Substitutions in a minibinder against protein-L-isoaspartate O-methyltransferase

The starting design is an 89-residue minibinder that lays its last strand along a strand of the target, a protein-L-isoaspartate O-methyltransferase from unclassified Alphaproteobacteria, and rests its first helix against nearby loops. All structures and outcomes here are computed, with no laboratory measurement behind them.

Target sequence: MSLNDDAFRAARLVLSLRRAGVSDQRLVEAIETTPRELFVPRAFVENAWDDIELPIDCGQSLTRPVMAGMMIQALDLRPHHRVLEIGCGSGYCTALLSRLSGAVFSMDRYRTLVAKAGETLERLGASGVVLALGDGRLGWPEEAPFDRIIVMGALEEPPDYLLAQLAPHGVGVMPLVRDGEQRLVRFERSGEGRLSETGLARTRFTPLQAGLAREL

Starting design: LRKLSSEEQRRAAYKLLKRYLKDDNQDPKDVKYSDDDGKGTVIFTFTVKDDDGNDVPVTATYTSKISNGKRIESLTNDNGDVLLEIYRF

Backbone model:
């Protein structure tokens, strides 16, 4: 429980981010100064700053921090941006997005995750965040358009309805499965509304499920 | 975070109801509401079709409260089940 140990672990993560090409100074500082241990289960607090995937409630996973960094950097965030996050999970990426943008709208299908993420973000003092229980595959048309959209679950085809919620010059980042391969894909909408895409790194997210998680 | 006016509350409540009905693929009719003059509650009554095509009355309650620096907006049914929930920081 030494402060030196936590600072050392954060510094090691920063080096891993830079090696992976995550060089945006605002983003690296946000990752370095966001207390990741608040977003992990108690059993894994010692692993909070390791670049590994960690289990969270509802059979879901906390994305490893270097992958989160790569996804967020690909968004090219600006301080005034309105950002939609599908899959709030533990709220870790939500916290990062809130420090880097003007407003974050984040959605999860699991009520337990939304409630716990809300408690953690409140403890952190986050602002400009709206969390919701909802079907993330429908996006959030009532708050659209969004300057940026990030999806924390794998899709088998471009989600046309969700991508239609991008503003002009908007950017979406999400994992897509094509021919058995899952890759991060960056979508960009031109000022005229045309959508283009760029393939990025390989990933392995669990599939994004439709609907709300119902009690059995 | 400030208290919503009665009009803001009704607008927020209806917005949340519409999202729920879209998520649950419902086509309601005869939607009516009552509120508590901005104290944080809006009650909706409406009719939906069951599997046999019969009209079934439904009540959904919107609540809004401020707690620990956040606004929590919920839509619940008669059984108290949470249908949708929004946290605003």
């Amino acid at each position: 429980m030494s402060l030196n140990d936590d600072a050392f672990r954060a510094a090691r993560l920063v080096l891993s981010l830079r090696r992976a090409g995550v060089s945006d100074q605002r983003l690296v500082e946000a990752i370095e100064t966001t207390p990741r241990e608040l977003f992990v289960p108690r059993a894994f607090v010692e692993n909070a700053w390791d670049d590994i995937e960690l289990p969270i409630d509802c059979g879901q996973s906390l994305t490893r921090p270097v992958m989160a960094g790569m996804m967020i950097q690909a968004l090219d965030l600006r301080p005034h941006h309105r950002v939609l996050e599908i899959g709030c999970g533990s709220g870790y990426c939500t916290a990062l997005l809130s420090r880097l943008s003007g407003a974050v709208f984040s959605m999860d299908r699991y009520r337990t995750l939304v409630a716990k993420a809300g408690e953690t973000l409140e403890r952190l003092g986050a602002s400009g965040v709206v969390l919701a229980l909802g079907d993330g595959r429908l996006g959030w048309p009532e708050e659209a358009p969004f300057d940026r959209i990030i999806v924390m679950g794998a899709l088998e085809e471009p989600p046309d309805y969700l991508l239609a919620q991008l503003a002009p010059h908007g950017v979406g980042v999400m994992p897509l499965v094509r021919d058995g391969e899952q890759r991060l894909v960056r979508f960009e909408r031109s000022g005229e509304g045309r959508l283009s895409e760029t393939g990025l790194a390989r990933t392995r997210f669990t599939p994004l499920q439709a609907g709300l998680a119902r009690e059995l | 975070l400030r208290k919503l006016s009665s009009e803001e509350q009704r607008r927020a409540a209806y917005k949340l109801l519409k999202r729920y009905l879209k998520d649950d693929n419902q086509d309601p009719k005869d939607v009516k509401y009552s509120d508590d003059d901005g104290k944080g509650t809006v009650i909706f009554t409406f009719t939906v079709k069951d599997d046999d095509g019969n009209d079934v009355p439904v009540t959904a309650t919107y609540t809004s409260k401020i707690s620990n620096g956040k606004r929590i907006e919920s839509l619940t049914n008669d059984n108290g089940d949470v249908l949708l929930e929004i946290y605003r920081f």

Binder residues E85, Y87 and F89 form backbone hydrogen bonds with target L133, L131, V129 and G128, while helix residues K15 and R19 form salt bridges with target E143 and E142. Substitutions are always in the binder. Each variant is made from and compared with the running best, initially the starting design.

The first variant changes K to R at position 70 and I to E at position 86. K70 grazes target E122, and I86 grazes target V130, L131, A132 and W140. The pair is predicted to disfavor binding and is dropped. No reliable pose emerges, possibly because a charge suits the nonpolar surroundings of position 86 poorly.

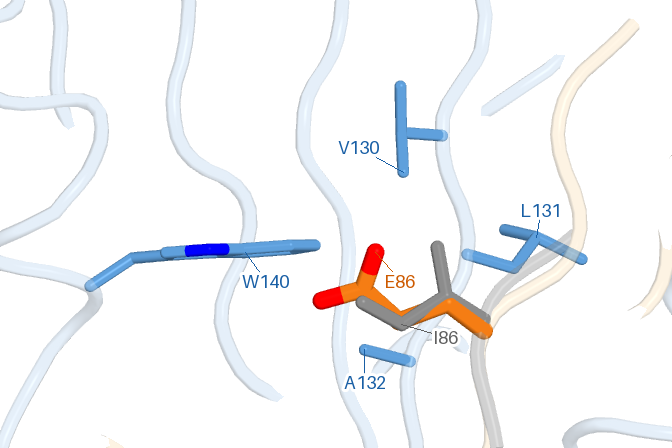
I to E at position 86 near target V130, L131, A132 and W140, with the old side chain gray, the new one orange and target residues blue. Throughout, dashed lines are the polar contacts of just the one model drawn; the discussion ignores those that don't recur across predictions.

Variant 2 changes R to N at position 19 and R to L at position 88. R19 pairs with target E142 and hydrogen-bonds to the backbone of target D135 and G139; R88 rests on target V130. The predicted consequence is weakened binding, and neither substitution is kept. The pose is uncertain. Asparagine may be too short to reach the target, though either change could be responsible.

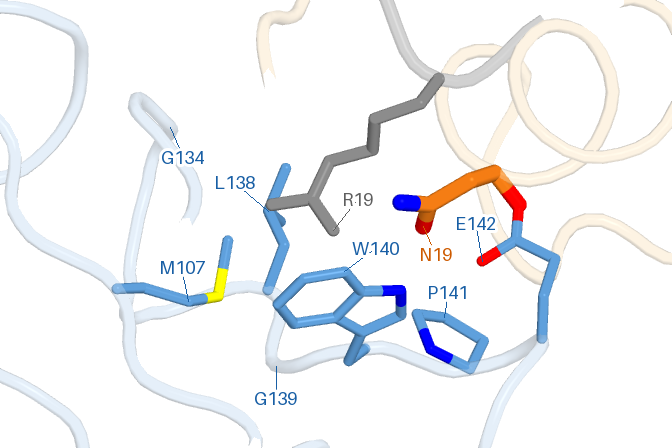
R to N at position 19, with target M107, G139, W140 and E142.

Variant 3 changes N to G at position 68 and F to L at position 89. Loop residue N68 touches target E122, and F89 lies against target G118, L121, E122, V129 and L131. Predicted recognition of the target is far better, making this the running best. L89 retains contact with target L121, E122 and L131 and the backbone bond to V129. G68 only brushes target E122, but binder G69 now hydrogen-bonds to it, and binder K70 meets target G118. A smaller terminal side chain and a more flexible loop may together allow a closer fit.

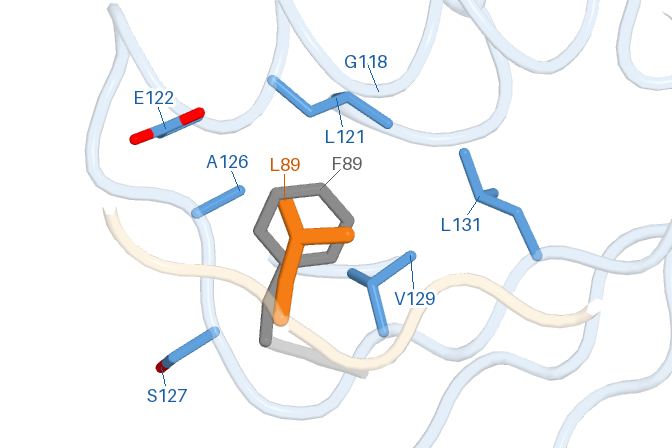
F to L at position 89, with target G118, L121, E122, V129 and L131.

Variant 4 changes K to M at position 15, L to M at position 84 and Y to R at position 87. K15 pairs with target E143, L84 skims target L133 and G134, and Y87 covers target V114, A115 and L131. Introducing these is expected to lower binding sharply, so they are discarded. The complex has no dependable pose. Placing a charge on the hydrophobic patch under Y87 is a plausible cause.

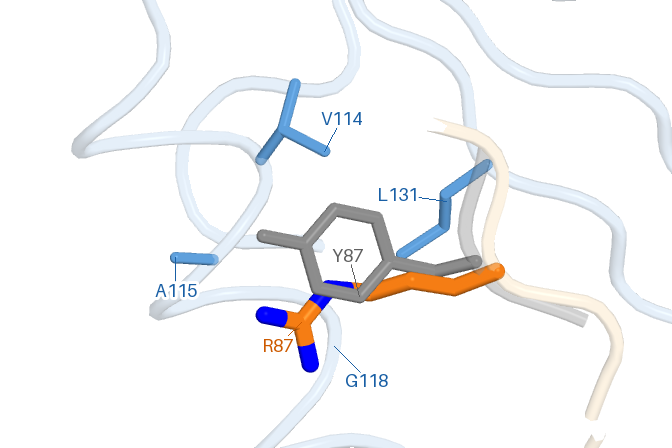
Y to R at position 87, with target V114, A115, G118 and L131.

Variant 5 changes D to N at position 81, R to K at position 88 and L to I at position 89. D81 has no lasting target contact, R88 touches target V130, and L89 touches target L121, E122 and L131. The modelled grip is greatly loosened, and the running best stands. N81 remains free, K88 still meets target V130, and I89 packs against target G118, L121, V129 and L131. These contacts do not explain the loss.

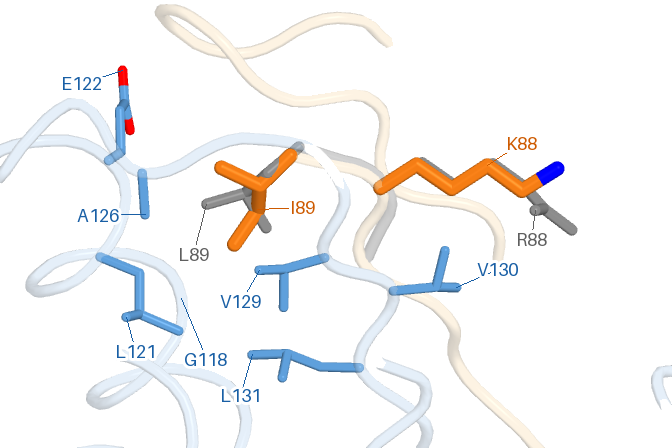
L to I at position 89 and R to K at position 88, with target L121, V129, V130 and L131.

Variant 6 changes S to A at position 6 and D to I at position 23, both in the helix. S6 makes no steady contact, and D23 lies against target L138. The computed effect on complex formation is a large loss, and the variant is set aside. Neither new residue engages the target. Binder L16, R19 and R88 gain contacts, but K15, K22 and G69 lose their bonds to target E143, Y161 and E122, suggesting a less favorable seating.

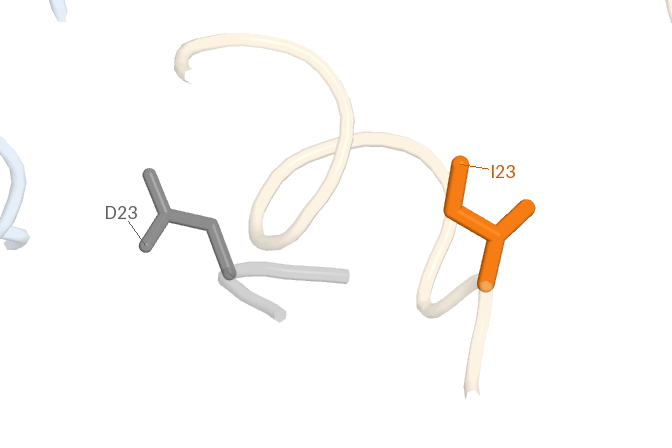
D to I at position 23, with the old binder laid onto the new pose and no target residue close enough to draw.

Variant 7 again changes S to A at position 6 and D to I at position 23, adding L to G at position 84. As before, S6 is free, D23 touches target L138, and L84 skims target L133 and G134. The combination is predicted to favor binding and becomes the running best. I23 now packs against target G134, D135 and L212, while G84 only grazes target L133. Binder R19 shifts toward target W140. Since G84 is the sole difference from variant 6, removing that side chain may make room for I23 to settle.

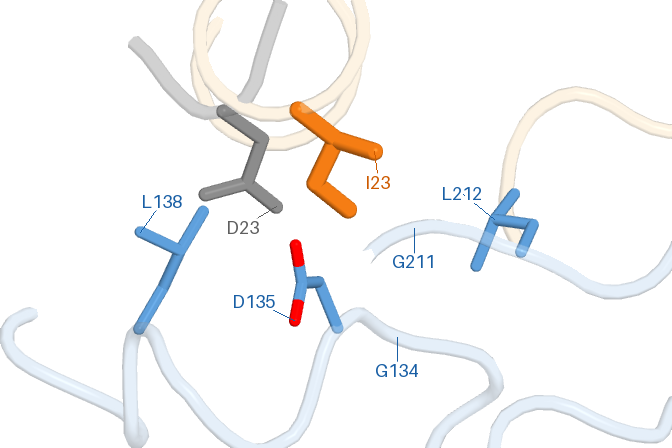
D to I at position 23, with target G134, D135, L138 and L212.

Variant 8 changes E to K at position 85 and Y to R at position 87. E85 forms a salt bridge with target R111, and Y87 covers target V114, A115 and L131. The expected consequence is much weaker binding, and the pair is dropped. No pose is trustworthy. K85 may be repelled by target R111, and R87 may again suit the hydrophobic patch poorly.

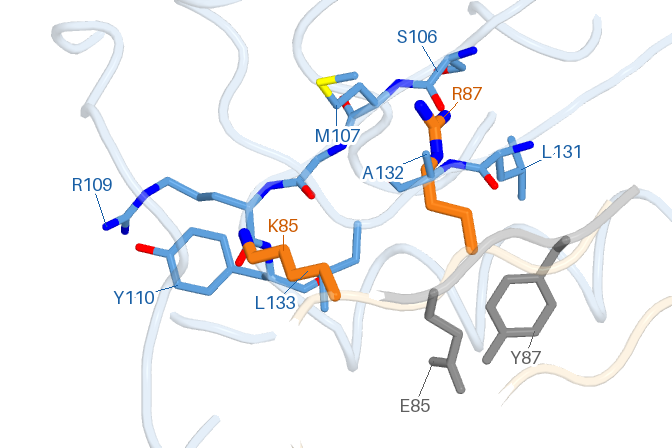
Y to R at position 87 and E to K at position 85, laid onto the earlier design's pose, with target R109, Y110, L131 and L133.

Variant 9 changes R to M at position 19 and K to R at position 22. R19 touches target W140 and pairs with E142; K22 touches target L138 and hydrogen-bonds to Y161. Predicted recognition is better, and this becomes the running best. M19 packs against target M107 and W140, while R22 lies on target L138 and P141 and takes over the salt bridge to E142. The pair seems to add nonpolar packing while preserving the charge pairing.

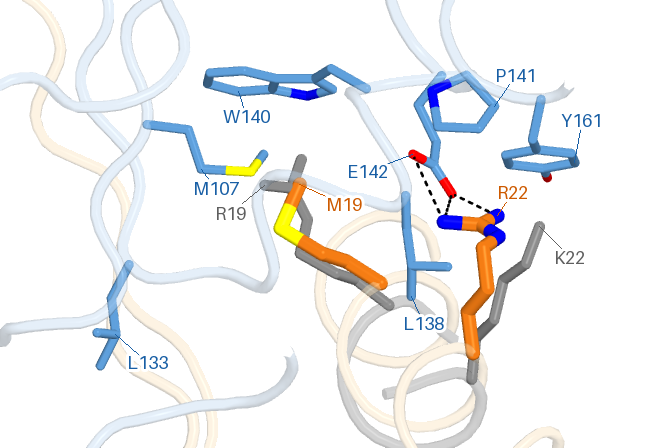
R to M at position 19 and K to R at position 22, with target M107, L138, W140, P141 and E142.

Variant 10 changes Y to N at position 87 and L to K at position 89. The old residues together cover target V114, A115, L121, E122 and L131. Introducing the pair is predicted to lower binding greatly, and it is discarded. The binder adopts another pose in which neither new residue holds the target, probably because polar side chains cannot replace the hydrophobic packing.

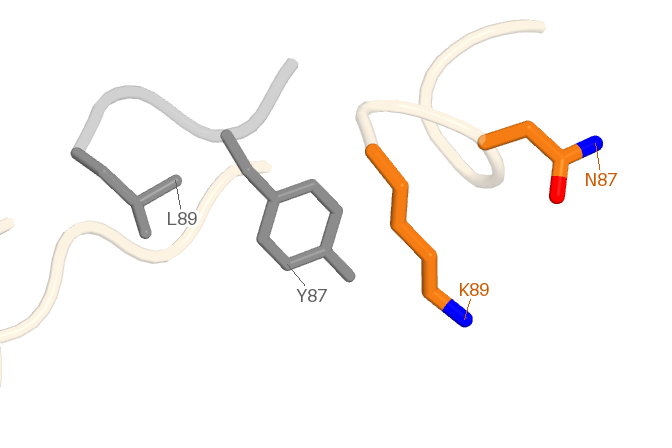
L to K at position 89 and Y to N at position 87, with the old binder laid onto the new pose and no target residue close enough to draw.

Variant 11 changes L to M at position 1 and I to T at position 43, neither in steady contact with the target. The modelled grip stays about as it was, so the running best is retained. Both new residues remain off the interface. Added polar contacts from binder K15, G69 and K70 bring no evident benefit.

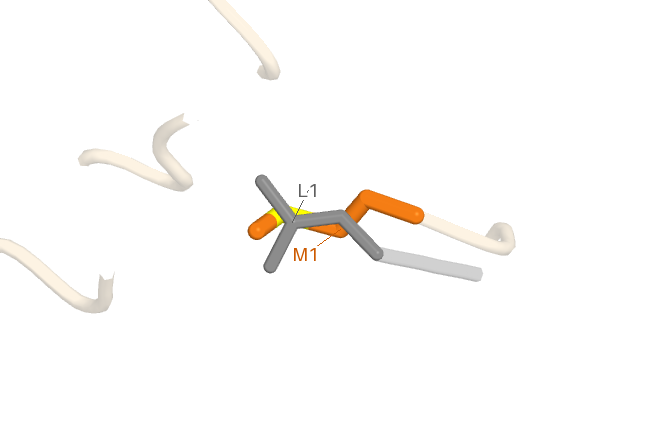
L to M at position 1, with no target residue close enough to draw.

Variant 12 changes L to M at position 1 and S to T at position 74, which also lack lasting contacts. Computed complex formation shows little difference, and the pair is not kept. M1 stays free and T74 just brushes target R111, presumably too lightly to matter.

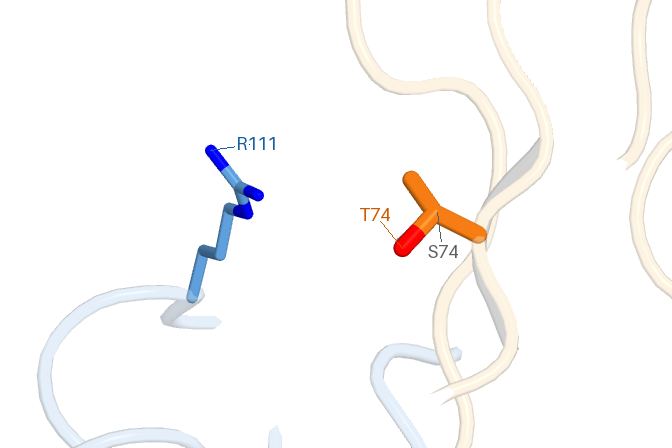
S to T at position 74, with target R111.

Variant 13 changes D to S at position 37, T to S at position 45 and Y to F at position 62, none of which holds the target. Their predicted influence on binding is roughly neutral, and they are not adopted. The replacements also stay clear of the target, which likely explains the tolerance.

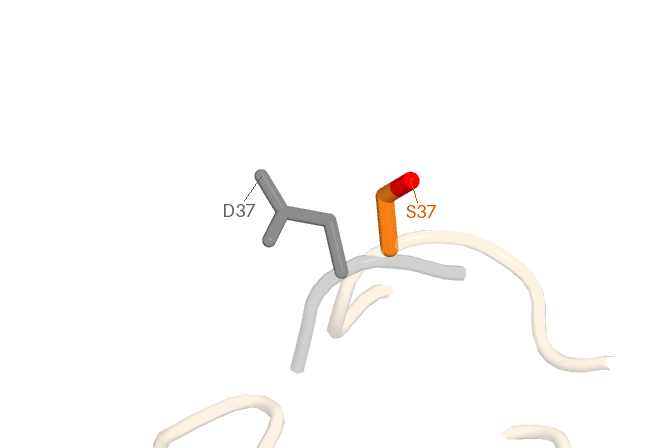
D to S at position 37, with no target residue close enough to draw.

Variant 14 changes M to F at position 19, I to A at position 23 and L to D at position 83. M19 touches target M107 and W140, I23 touches target D135 and L212, and L83 grazes target L212. The predicted consequence is greatly weakened binding, and the set is dropped. F19 additionally reaches target A132 and E142, but A23 only skims target L138. Lost packing at position 23, or the charge of D83 beside target L212, may outweigh the added aromatic contact.

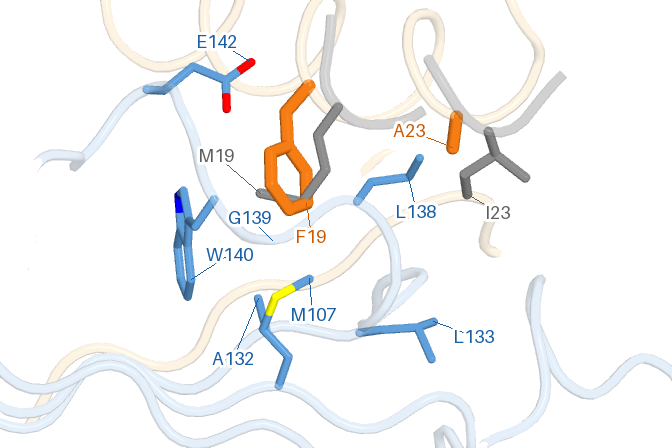
M to F at position 19 and I to A at position 23, with target M107, A132, L138, W140 and E142.

Variant 15 changes K to H at position 70 and E to Q at position 85. K70 touches target G118, and E85 pairs with target R111 and contacts L133. Predicted recognition is far poorer, and the running best stands. H70 moves to target E122, Q85 keeps only its backbone bond to target L133, and binder L89 leaves target L131. Loss of the salt bridge is a likely contributor, though it is not tested alone.

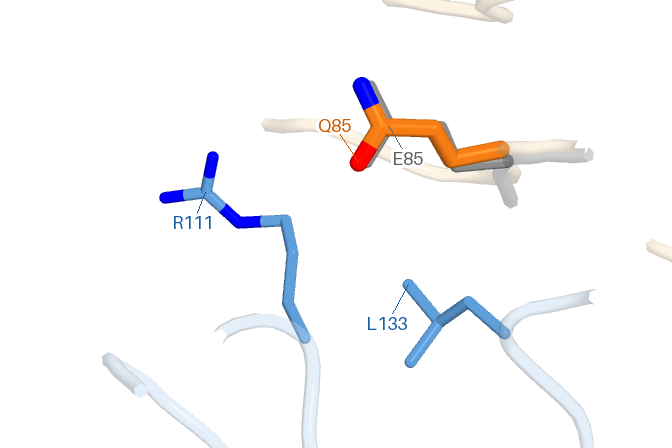
E to Q at position 85, with target R111 and L133.

The best design overall is variant 9, with a confidently modelled interface and far better predicted binding than the start. It carries A6, M19, R22, I23, G68, G84 and L89.

Final design: LRKLSAEEQRRAAYKLLKMYLRIDNQDPKDVKYSDDDGKGTVIFTFTVKDDDGNDVPVTATYTSKISGGKRIESLTNDNGDVLGEIYRL

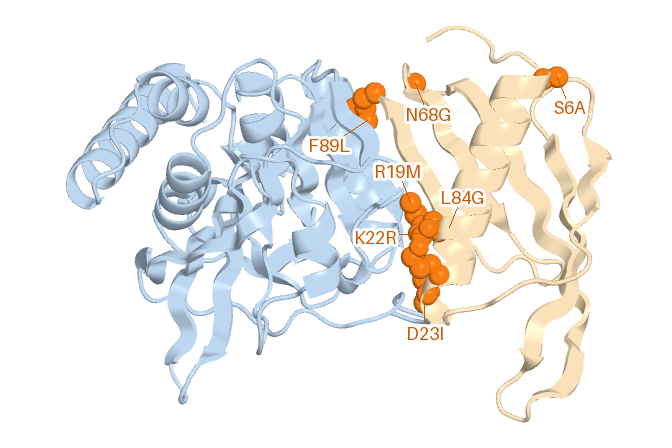
The whole final complex, with the target pale blue, the binder pale orange and side chains that differ from the start as orange spheres.

The predictions favor a binder strand paired with target V129, L131 and L133, carrying an acid at position 85 for target R111, tyrosine at 87 over target V114, A115 and L131, and leucine at 89 against target L121. R88 over target V130 and glycine in the loop at 68 complete this side. On the helix, they favor methionine at 19 against target M107 and W140, arginine at 22 for target E142, and isoleucine at 23 against target L212, provided it comes with glycine at 84. Because substitutions come in groups, most individual preferences are inferred. The predictions argue against charged or small polar replacements at 86, 87 and 89, removing the acid at 85, and shrinking the isoleucine at 23, and they offer little reward for changes confined to positions away from the interface.